# Nanobody substitutions at the interface with a DUF1828 protein

The target is a DUF1828 domain-containing protein from Dolosigranulum pigrum.

Target sequence: MTDEIISIRKLENTSPHFTVYELLTDRLNHINDHIVIYKVVNNQGQSYLEDDGWTLNELKMYGIKISGSVSERIYELLADHHVYRGFEQDNLYTGICSEDEIGDEVTSLLDVISSIYKEFLE

Starting nanobody, numbered sequentially along the chain: DVQLVESGGGLVQPGGSLRLSCAASGFTFSRYAMGWFRQAPGKEREFIGAIDAIGGSTYYADSEQGRFTISRDNSKNTLYLQMNSLRPEDTAVYYCAKDKRYYFWSTAEDEYAYWGQGTLVTVSS

A model of the two together, with the target as the first chain:
């Protein structure tokens, strides 16, 4: 159980295979807004977490080009937390985990999001 | 660059079998669900079925009636479609497609981001 989650909202979706939950967390980003992440759960109880692309797209909004040494540094941070980068929408996402593991995965994802904000936006 | 290359199509008699392959590159294959679609002449693209990233869950459209089996080999970055008891109405170009989402399959065509060029299957006596 993780106490970093303030509220959970089940999102309406049309997939018969999985459900998406919006997780409002107690972690604050670089402008003191609560960080929001998403849990995706399939019919077999397997889950993963993602940020819907907010983190890397925030860097882009501030004019940071994610290439060269910036990209290498981001991949180092992601690897340290076992988090992956999706190329289509620049989502940050975790591996598949069970419900028992979700608390550790929430912490890992939030830690890397916080580290990215601290290193590049503060 | 994402690349999907289908192969294994050809001419087959009714009642025959074919195994299609889809070689994937340019992305981490084991992280994405994959789907198979087909398009017959003059028709819209039709969903055939899909498989989760790790291969544990599959879904098949009702139209294939239990004749098709989707599998994948993540060590070879390859998706497969085994088609049995083929009929003339199975004649189409068959496409593999990469899901936008990680891990878990989708049935809607607009959830798939990248497509192969297709492989033609002709079922004819």
């Amino acid at each position: 159980m993780t106490d970093e989650i303030i509220s959970i909202r089940k999102l309406e979706n049309t997939s018969p295979h999985f459900t998406v939950y919006e997780l409002l967390t107690d972690r604050l980003n670089h402008i003191n807004d609560h960080i929001v992440i998403y849990k995706v759960v399939n019919n077999q109880g397997q889950s993963y977490l993602e940020d819907d692309g907010w983190t890397l797209n925030e860097l882009k909004m501030y004019g940071i080009k994610i290439s060269g040494s910036v990209s290498e540094r981001i991949y180092e941070l992601l690897a340290d937390h076992h988090v992956y980068r999706g190329f289509e929408q620049d989502n940050l996402y975790t591996g598949i985990c069970s419900e028992d593991e979700i608390g550790d995965e929430v912490t890992s994802l939030l830690d890397v999001i916080s580290s990215i904000y601290k290193e590049f936006l503060e | 660059d994402v690349q999907l290359v289908e192969s294994g199509g050809g001419l087959v008699q009714p009642g025959g079998s074919l195994r299609l392959s889809c070689a994937a590159s340019g992305f981490t294959f084991s992280r994405y669900a994959m789907g198979w679609f087909r398009q017959a002449p003059g028709k819209e693209r039709e969903f055939i079925g899909a498989i989760d990233a790790i291969g544990g869950s599959t879904y098949y459209a009702d139209s294939e009636q239990g004749r098709f089996t989707i599998s994948r080999d993540n060590s070879k970055n390859t998706l497969y479609l085994q088609m049995n008891s083929l009929r003339p109405e199975d004649t189409a170009v068959y496409y593999c497609a990469k899901d936008k989402r990680y891990y878990f399959w989708s049935t809607a065509e607009d959830e798939y981001a990248y497509w192969g060029q297709g492989t033609l299957v002709t079922v004819s006596s």

All structures and binding outcomes here are computed predictions, not measurements.

## Binder loops around target Phe87 and Tyr93

The first step puts serine in place of binder Arg31 and glycine in place of both Ala53 and Ala113. Predicted binding is about unchanged, so the starting design stays. In CDR1, Arg31 rests on target Tyr84, whereas serine contacts and hydrogen-bonds to target Tyr93, possibly an even trade. Neither glycine holds a steady contact, and the alanines offer little to lose.

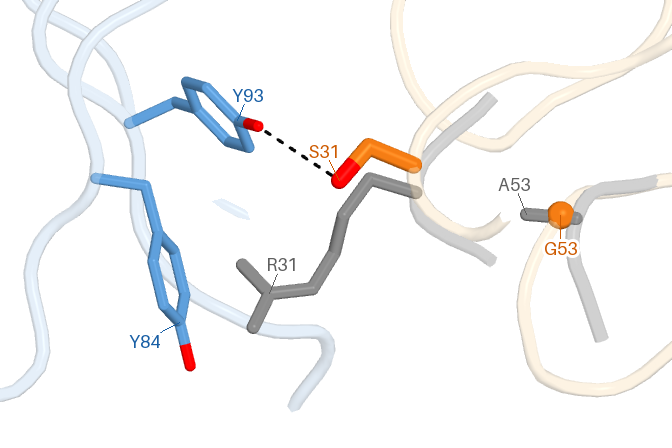
Serine in place of Arg31 and glycine in place of Ala53, with old side chains gray, new ones orange, and target Tyr84 and Tyr93 blue. Dashes in these pictures mark polar contacts in a single prediction; the text goes by what most predictions agree on, which may be fewer bonds.

With tyrosine in place of Lys98 in CDR3, the binder is predicted to outperform the starting design, and the substitution is kept. Lysine forms a salt bridge with target Glu88. Tyrosine hydrogen-bonds to that residue and lies against both it and target Phe87, so the added packing may outweigh the lost charge pair. The backbone of binder Arg101 also gains a hydrogen bond to target Tyr48.

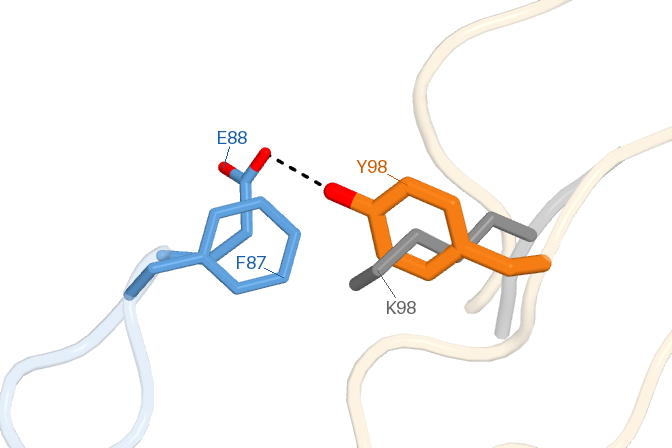
Tyrosine in place of Lys98, with target Phe87 and Glu88.

Asparagine in place of Tyr102 in CDR3 is a predicted improvement and is carried forward. The smaller side chain retains contact with target Tyr48 and Tyr93 but gives up Gly86 and Asn91. Binder Tyr32 gains a hydrogen bond to the backbone of target Phe87, suggesting that less bulk lets the neighbouring loop settle better.

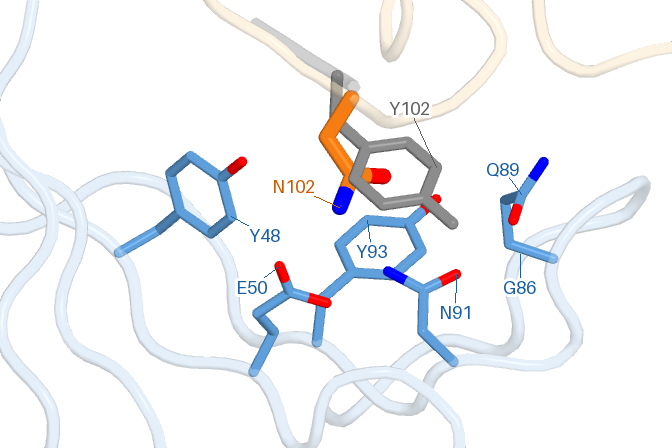
Asparagine in place of Tyr102, with target Tyr48, Gly86, Asn91 and Tyr93.

For a variant with lysine in place of Tyr98, glutamate in place of Asp99 and tyrosine in place of Asn102, estimated affinity is far below that of the best design so far. The salt bridge to target Glu88 returns, but binder Tyr32 loses its hold on target Phe87, and the new glutamate only grazes target Phe18. Undoing both earlier gains probably contributes, although this step cannot apportion the loss.

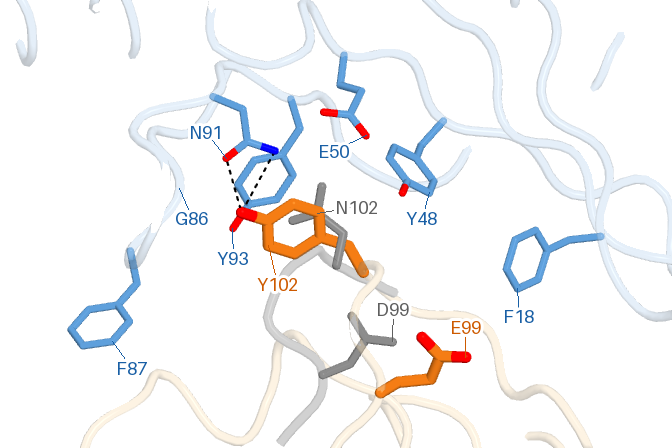
Tyrosine in place of Asn102 and glutamate in place of Asp99, with target Phe18, Tyr48, Asn91 and Tyr93.

## Target His17 and the surface around Tyr48

The next step puts glutamate in place of Asp52 in the binder's CDR2. Predicted binding declines sharply. Aspartate sits against target His17 and hydrogen-bonds to it, while the glutamate variant cannot be placed reliably. Since the charge is the same, the extra length may be the difficulty.

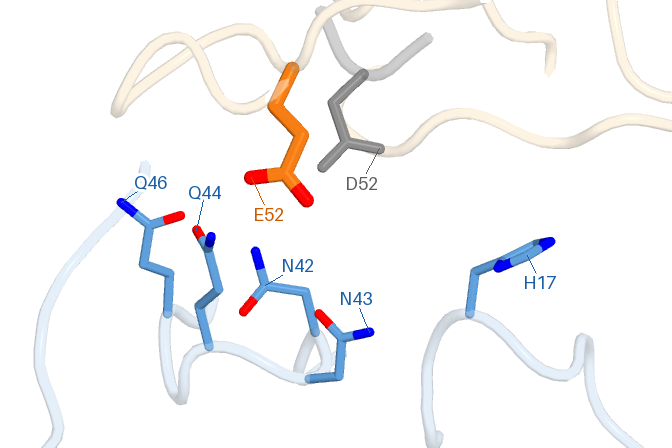
Glutamate in place of binder Asp52, with target His17, Asn42 and Gln44.

With phenylalanine in place of Trp105 in CDR3, the binder is expected to perform like the best design so far, which is retained. Tryptophan covers target Pro16 and His17 and hydrogen-bonds to the histidine; phenylalanine keeps only the His17 packing. Binder Asp52 also leaves that histidine, but new contacts may compensate, including binder Tyr59 against it and a hydrogen bond from binder Ser57 to target Gln44.

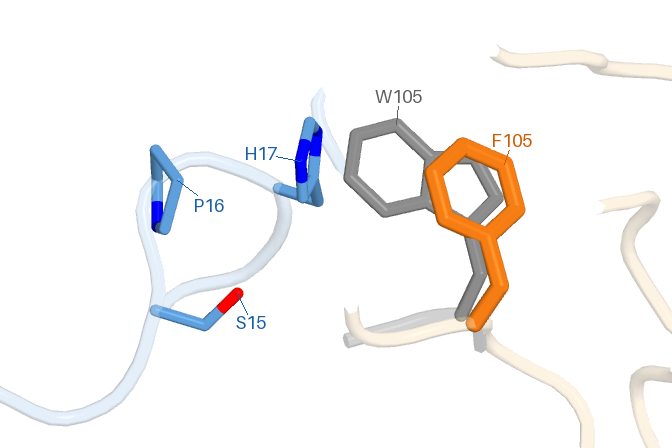
Phenylalanine in place of Trp105, with target Ser15, Pro16 and His17.

Isoleucine in place of Tyr103 in CDR3 brings a large predicted impairment. Tyrosine lies against target Tyr48, Tyr93, Gly95 and Ile96 and hydrogen-bonds to the backbone of Thr94. The variant has no dependable modelled position, plausibly because isoleucine supplies neither a flat ring nor a hydroxyl.

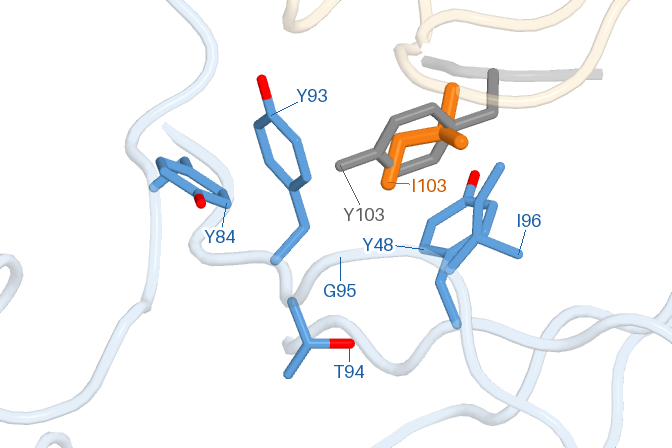
Isoleucine in place of Tyr103, with target Tyr48, Tyr93, Thr94 and Ile96.

Affinity with isoleucine in place of binder Trp105 is estimated to be lower than that of the best design so far. Like phenylalanine, isoleucine touches target His17 while losing the hydrogen bond and the Pro16 contact. The contacts hardly distinguish the two variants, but an aromatic ring may suit the histidine better than a branched chain does.

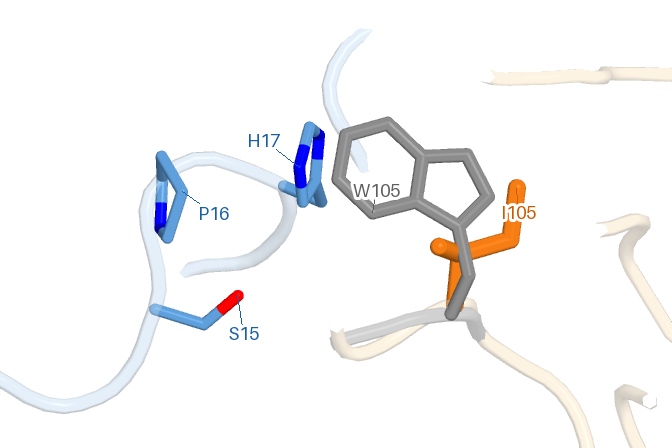
Isoleucine in place of Trp105, with target Ser15, Pro16 and His17.

## The target loop from Phe87 to Gln89

The binder next receives phenylalanine in place of Tyr98. The predicted result is a steep decline. Removing the hydroxyl eliminates the group that hydrogen-bonds to target Glu88, and the variant's placement becomes uncertain. A hydrophobic ring alone appears insufficient beside this charged residue.

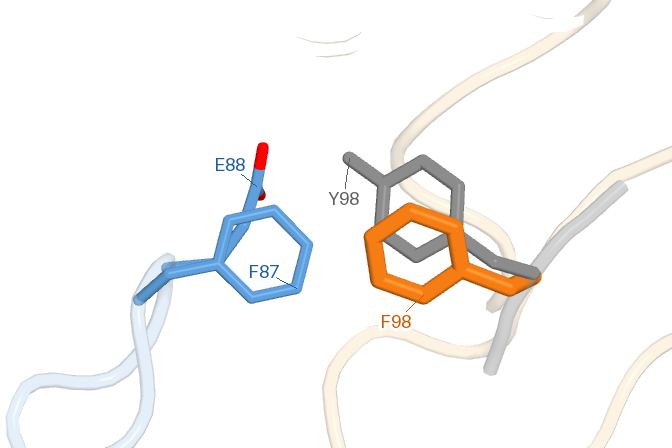
Phenylalanine in place of Tyr98, overlaid on the earlier design's pose, with target Phe87 and Glu88.

With lysine in place of Tyr98, the binder is predicted to underperform the best design so far. Here lysine merely brushes target Phe87 and forms no salt bridge with Glu88. Binder Tyr114 picks up contact with target Phe87, apparently too little to replace the lost packing and hydrogen bond.

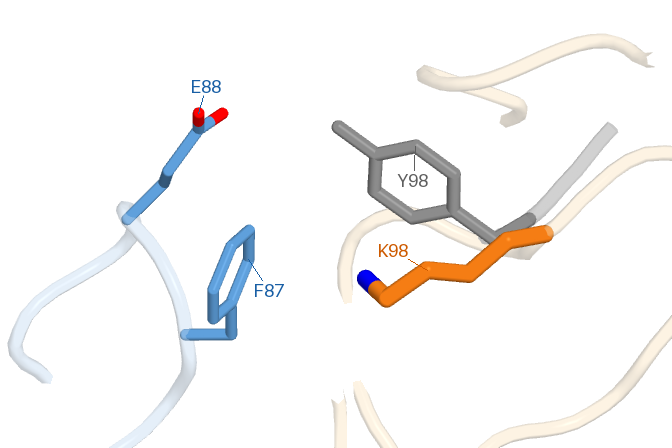
Lysine in place of Tyr98, with target Phe87 and Glu88.

Glutamine in place of Lys100 in CDR3 is computed to be a severe impairment. Lysine makes only glancing contact with target Glu88 and Gln89, yet the variant has no reliable bound arrangement. Positive charge near the glutamate may matter, but the contacts do not explain so large an effect.

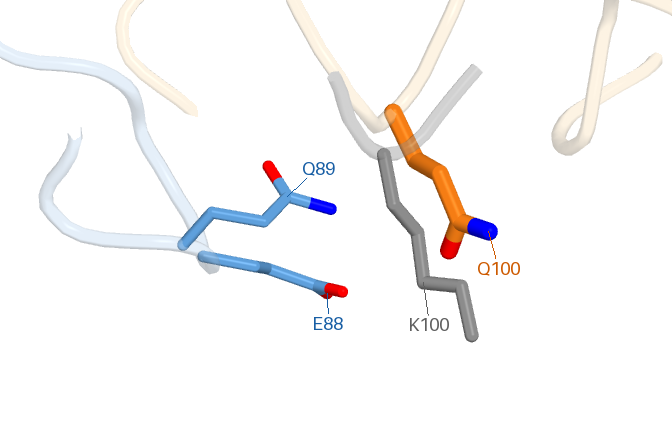
Glutamine in place of Lys100, with target Glu88 and Gln89.

## CDR3 across the target's loops and strands

A variant combines tyrosine in place of Trp105, serine in place of Thr107 and leucine in place of Tyr114. Its estimated affinity exceeds that of the best design so far, and all three substitutions are carried forward. Tyr105 rests against target His17 without tryptophan's hydrogen bond, while binder position 107 trades packing on target Pro16 for a hydrogen bond to His17. Position 114 has no steady contact before or after. Binder Tyr59 takes over from Asp52 in contacting the histidine, and binder Phe104 reaches target Val41. The rearrangement around the histidine may help, but no single substitution can be credited.

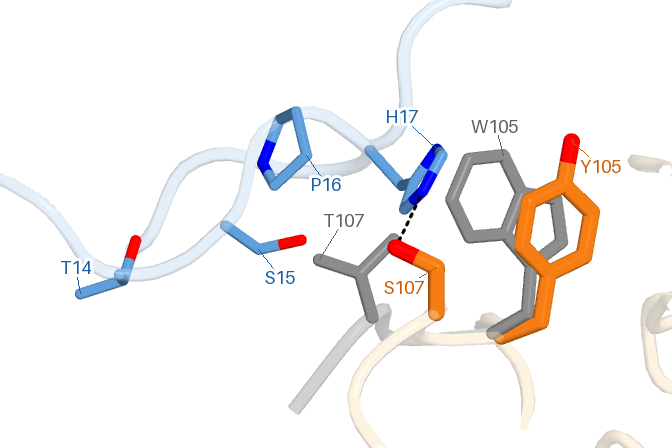
Tyrosine in place of Trp105 and serine in place of Thr107, with target Thr14 through His17.

The following step puts leucine in place of binder Tyr103. Predicted binding falls steeply. Tyrosine spans target Tyr48 and the stretch from Tyr93 to Ile96, hydrogen-bonding to the Thr94 backbone, whereas the leucine variant cannot be positioned with confidence. As with isoleucine, hydrophobic bulk seems a poor replacement.

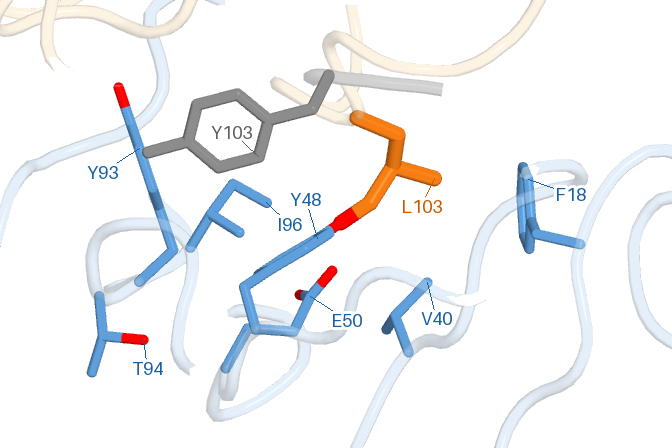
Leucine in place of Tyr103, with target Tyr48, Tyr93, Thr94 and Ile96.

With glycine in place of Tyr103, the binder is expected to fall far short of the best design so far. Only faint contact with target Tyr48 and Ile96 survives, and the hydrogen bond disappears. Binder Arg101 leaves target Phe18 for a salt bridge with target Asp52, which apparently cannot offset the missing side chain.

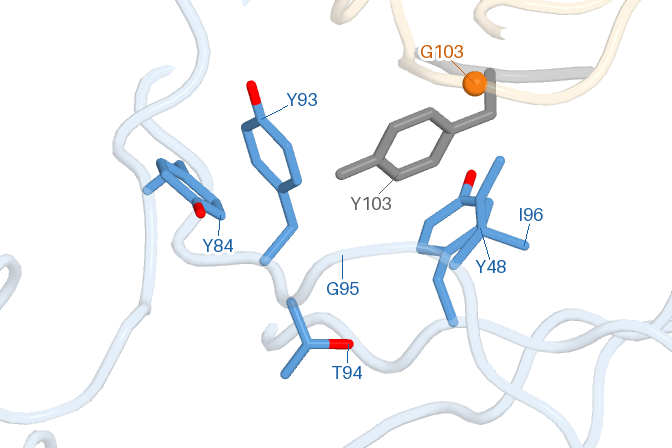
Glycine in place of Tyr103, with target Tyr48, Tyr93, Thr94 and Ile96.

Serine in place of binder Tyr105 is a predicted impairment. Ring packing on target His17 gives way to light contact with Ser15, His17 and Phe18, and binder Ser107 loses its hydrogen bond to the histidine. Together with the isoleucine result at this position, this suggests a preference for an aromatic side chain.

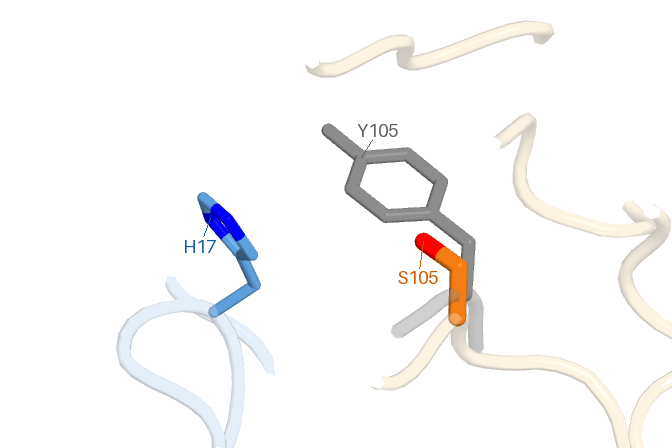
Serine in place of Tyr105, with target His17.

Estimated affinity with aspartate in place of binder Phe104 is far lower than that of the best design so far. Phenylalanine nestles among target Phe18, Val40, Val41, Asn42, Gln46, Ser47 and Tyr48. The variant yields no trustworthy pose, probably because burying a charge against this partly hydrophobic surface is costly.

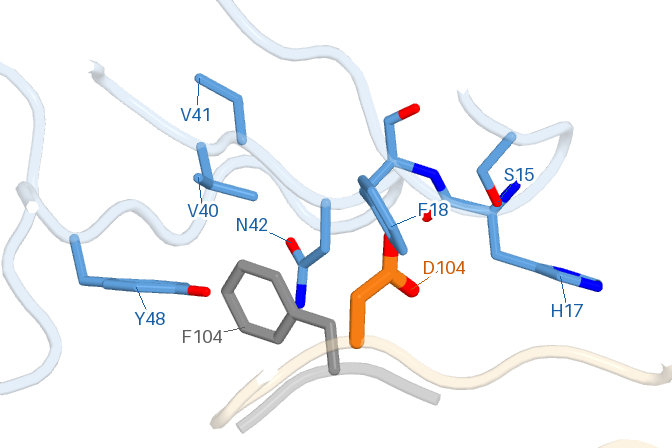
Aspartate in place of Phe104, overlaid on the earlier design's pose, with target Phe18, Val40, Val41 and Tyr48.

Another step puts asparagine in place of binder Tyr98. Predicted binding is about the same, and tyrosine stays. Asparagine keeps contact with target Phe87 but loses both packing and hydrogen bonding with Glu88. New contacts from binder Ala113 to target Glu88 and binder Leu114 to target Phe87 may compensate. That hydrogen bond therefore seems dispensable in this design, and its loss may not fully explain the phenylalanine result.

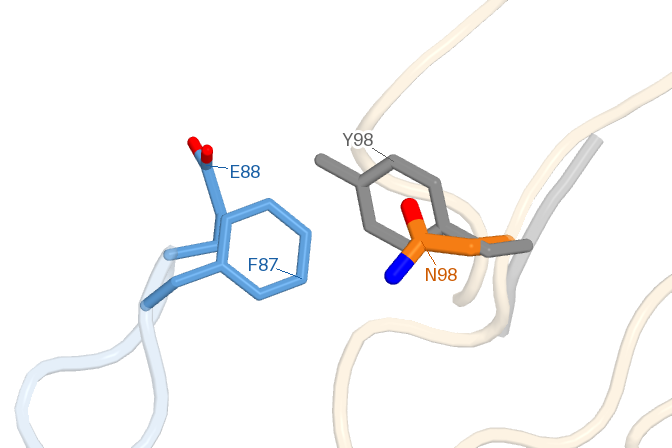
Asparagine in place of Tyr98, with target Phe87 and Glu88.

## The whole interface

The best design overall carries Tyr98, Asn102, Tyr105, Ser107 and Leu114. It is predicted to bind far better than the starting nanobody, and its interface is modelled with confidence.

Final sequence: DVQLVESGGGLVQPGGSLRLSCAASGFTFSRYAMGWFRQAPGKEREFIGAIDAIGGSTYYADSEQGRFTISRDNSKNTLYLQMNSLRPEDTAVYYCAYDKRNYFYSSAEDEYALWGQGTLVTVSS

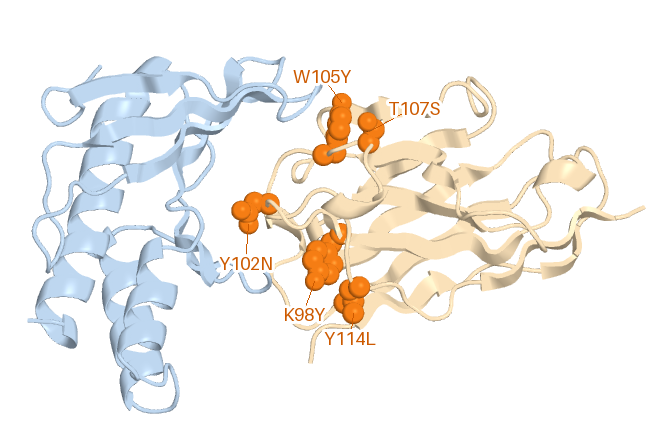
The final complex, with the target pale blue, the binder pale orange and side chains that differ from the start as orange spheres.

The predictions favor an interface carried by CDR3, with binder Tyr103 and Phe104 laid against the target's strands around Tyr48. Position 103 appears to need tyrosine, which combines broad packing with a hydrogen bond to the target backbone, and position 104 suits a hydrophobic ring. At binder position 102, compact asparagine is preferred to tyrosine and ends up hydrogen-bonded to target Asn91.

Beside target Phe87, the predictions favor an uncharged side chain with a polar group at binder position 98, either tyrosine or asparagine. At target His17, they favor an aromatic residue at binder position 105, accompanied in the best design by Ser107.

On these predictions, the binder should avoid aliphatic residues or glycine at 103, aspartate at 104, isoleucine or serine at 105, and lysine at 98. Some seemingly mild substitutions also carry large predicted penalties: phenylalanine in place of Tyr98, glutamate in place of Asp52 and glutamine in place of Lys100.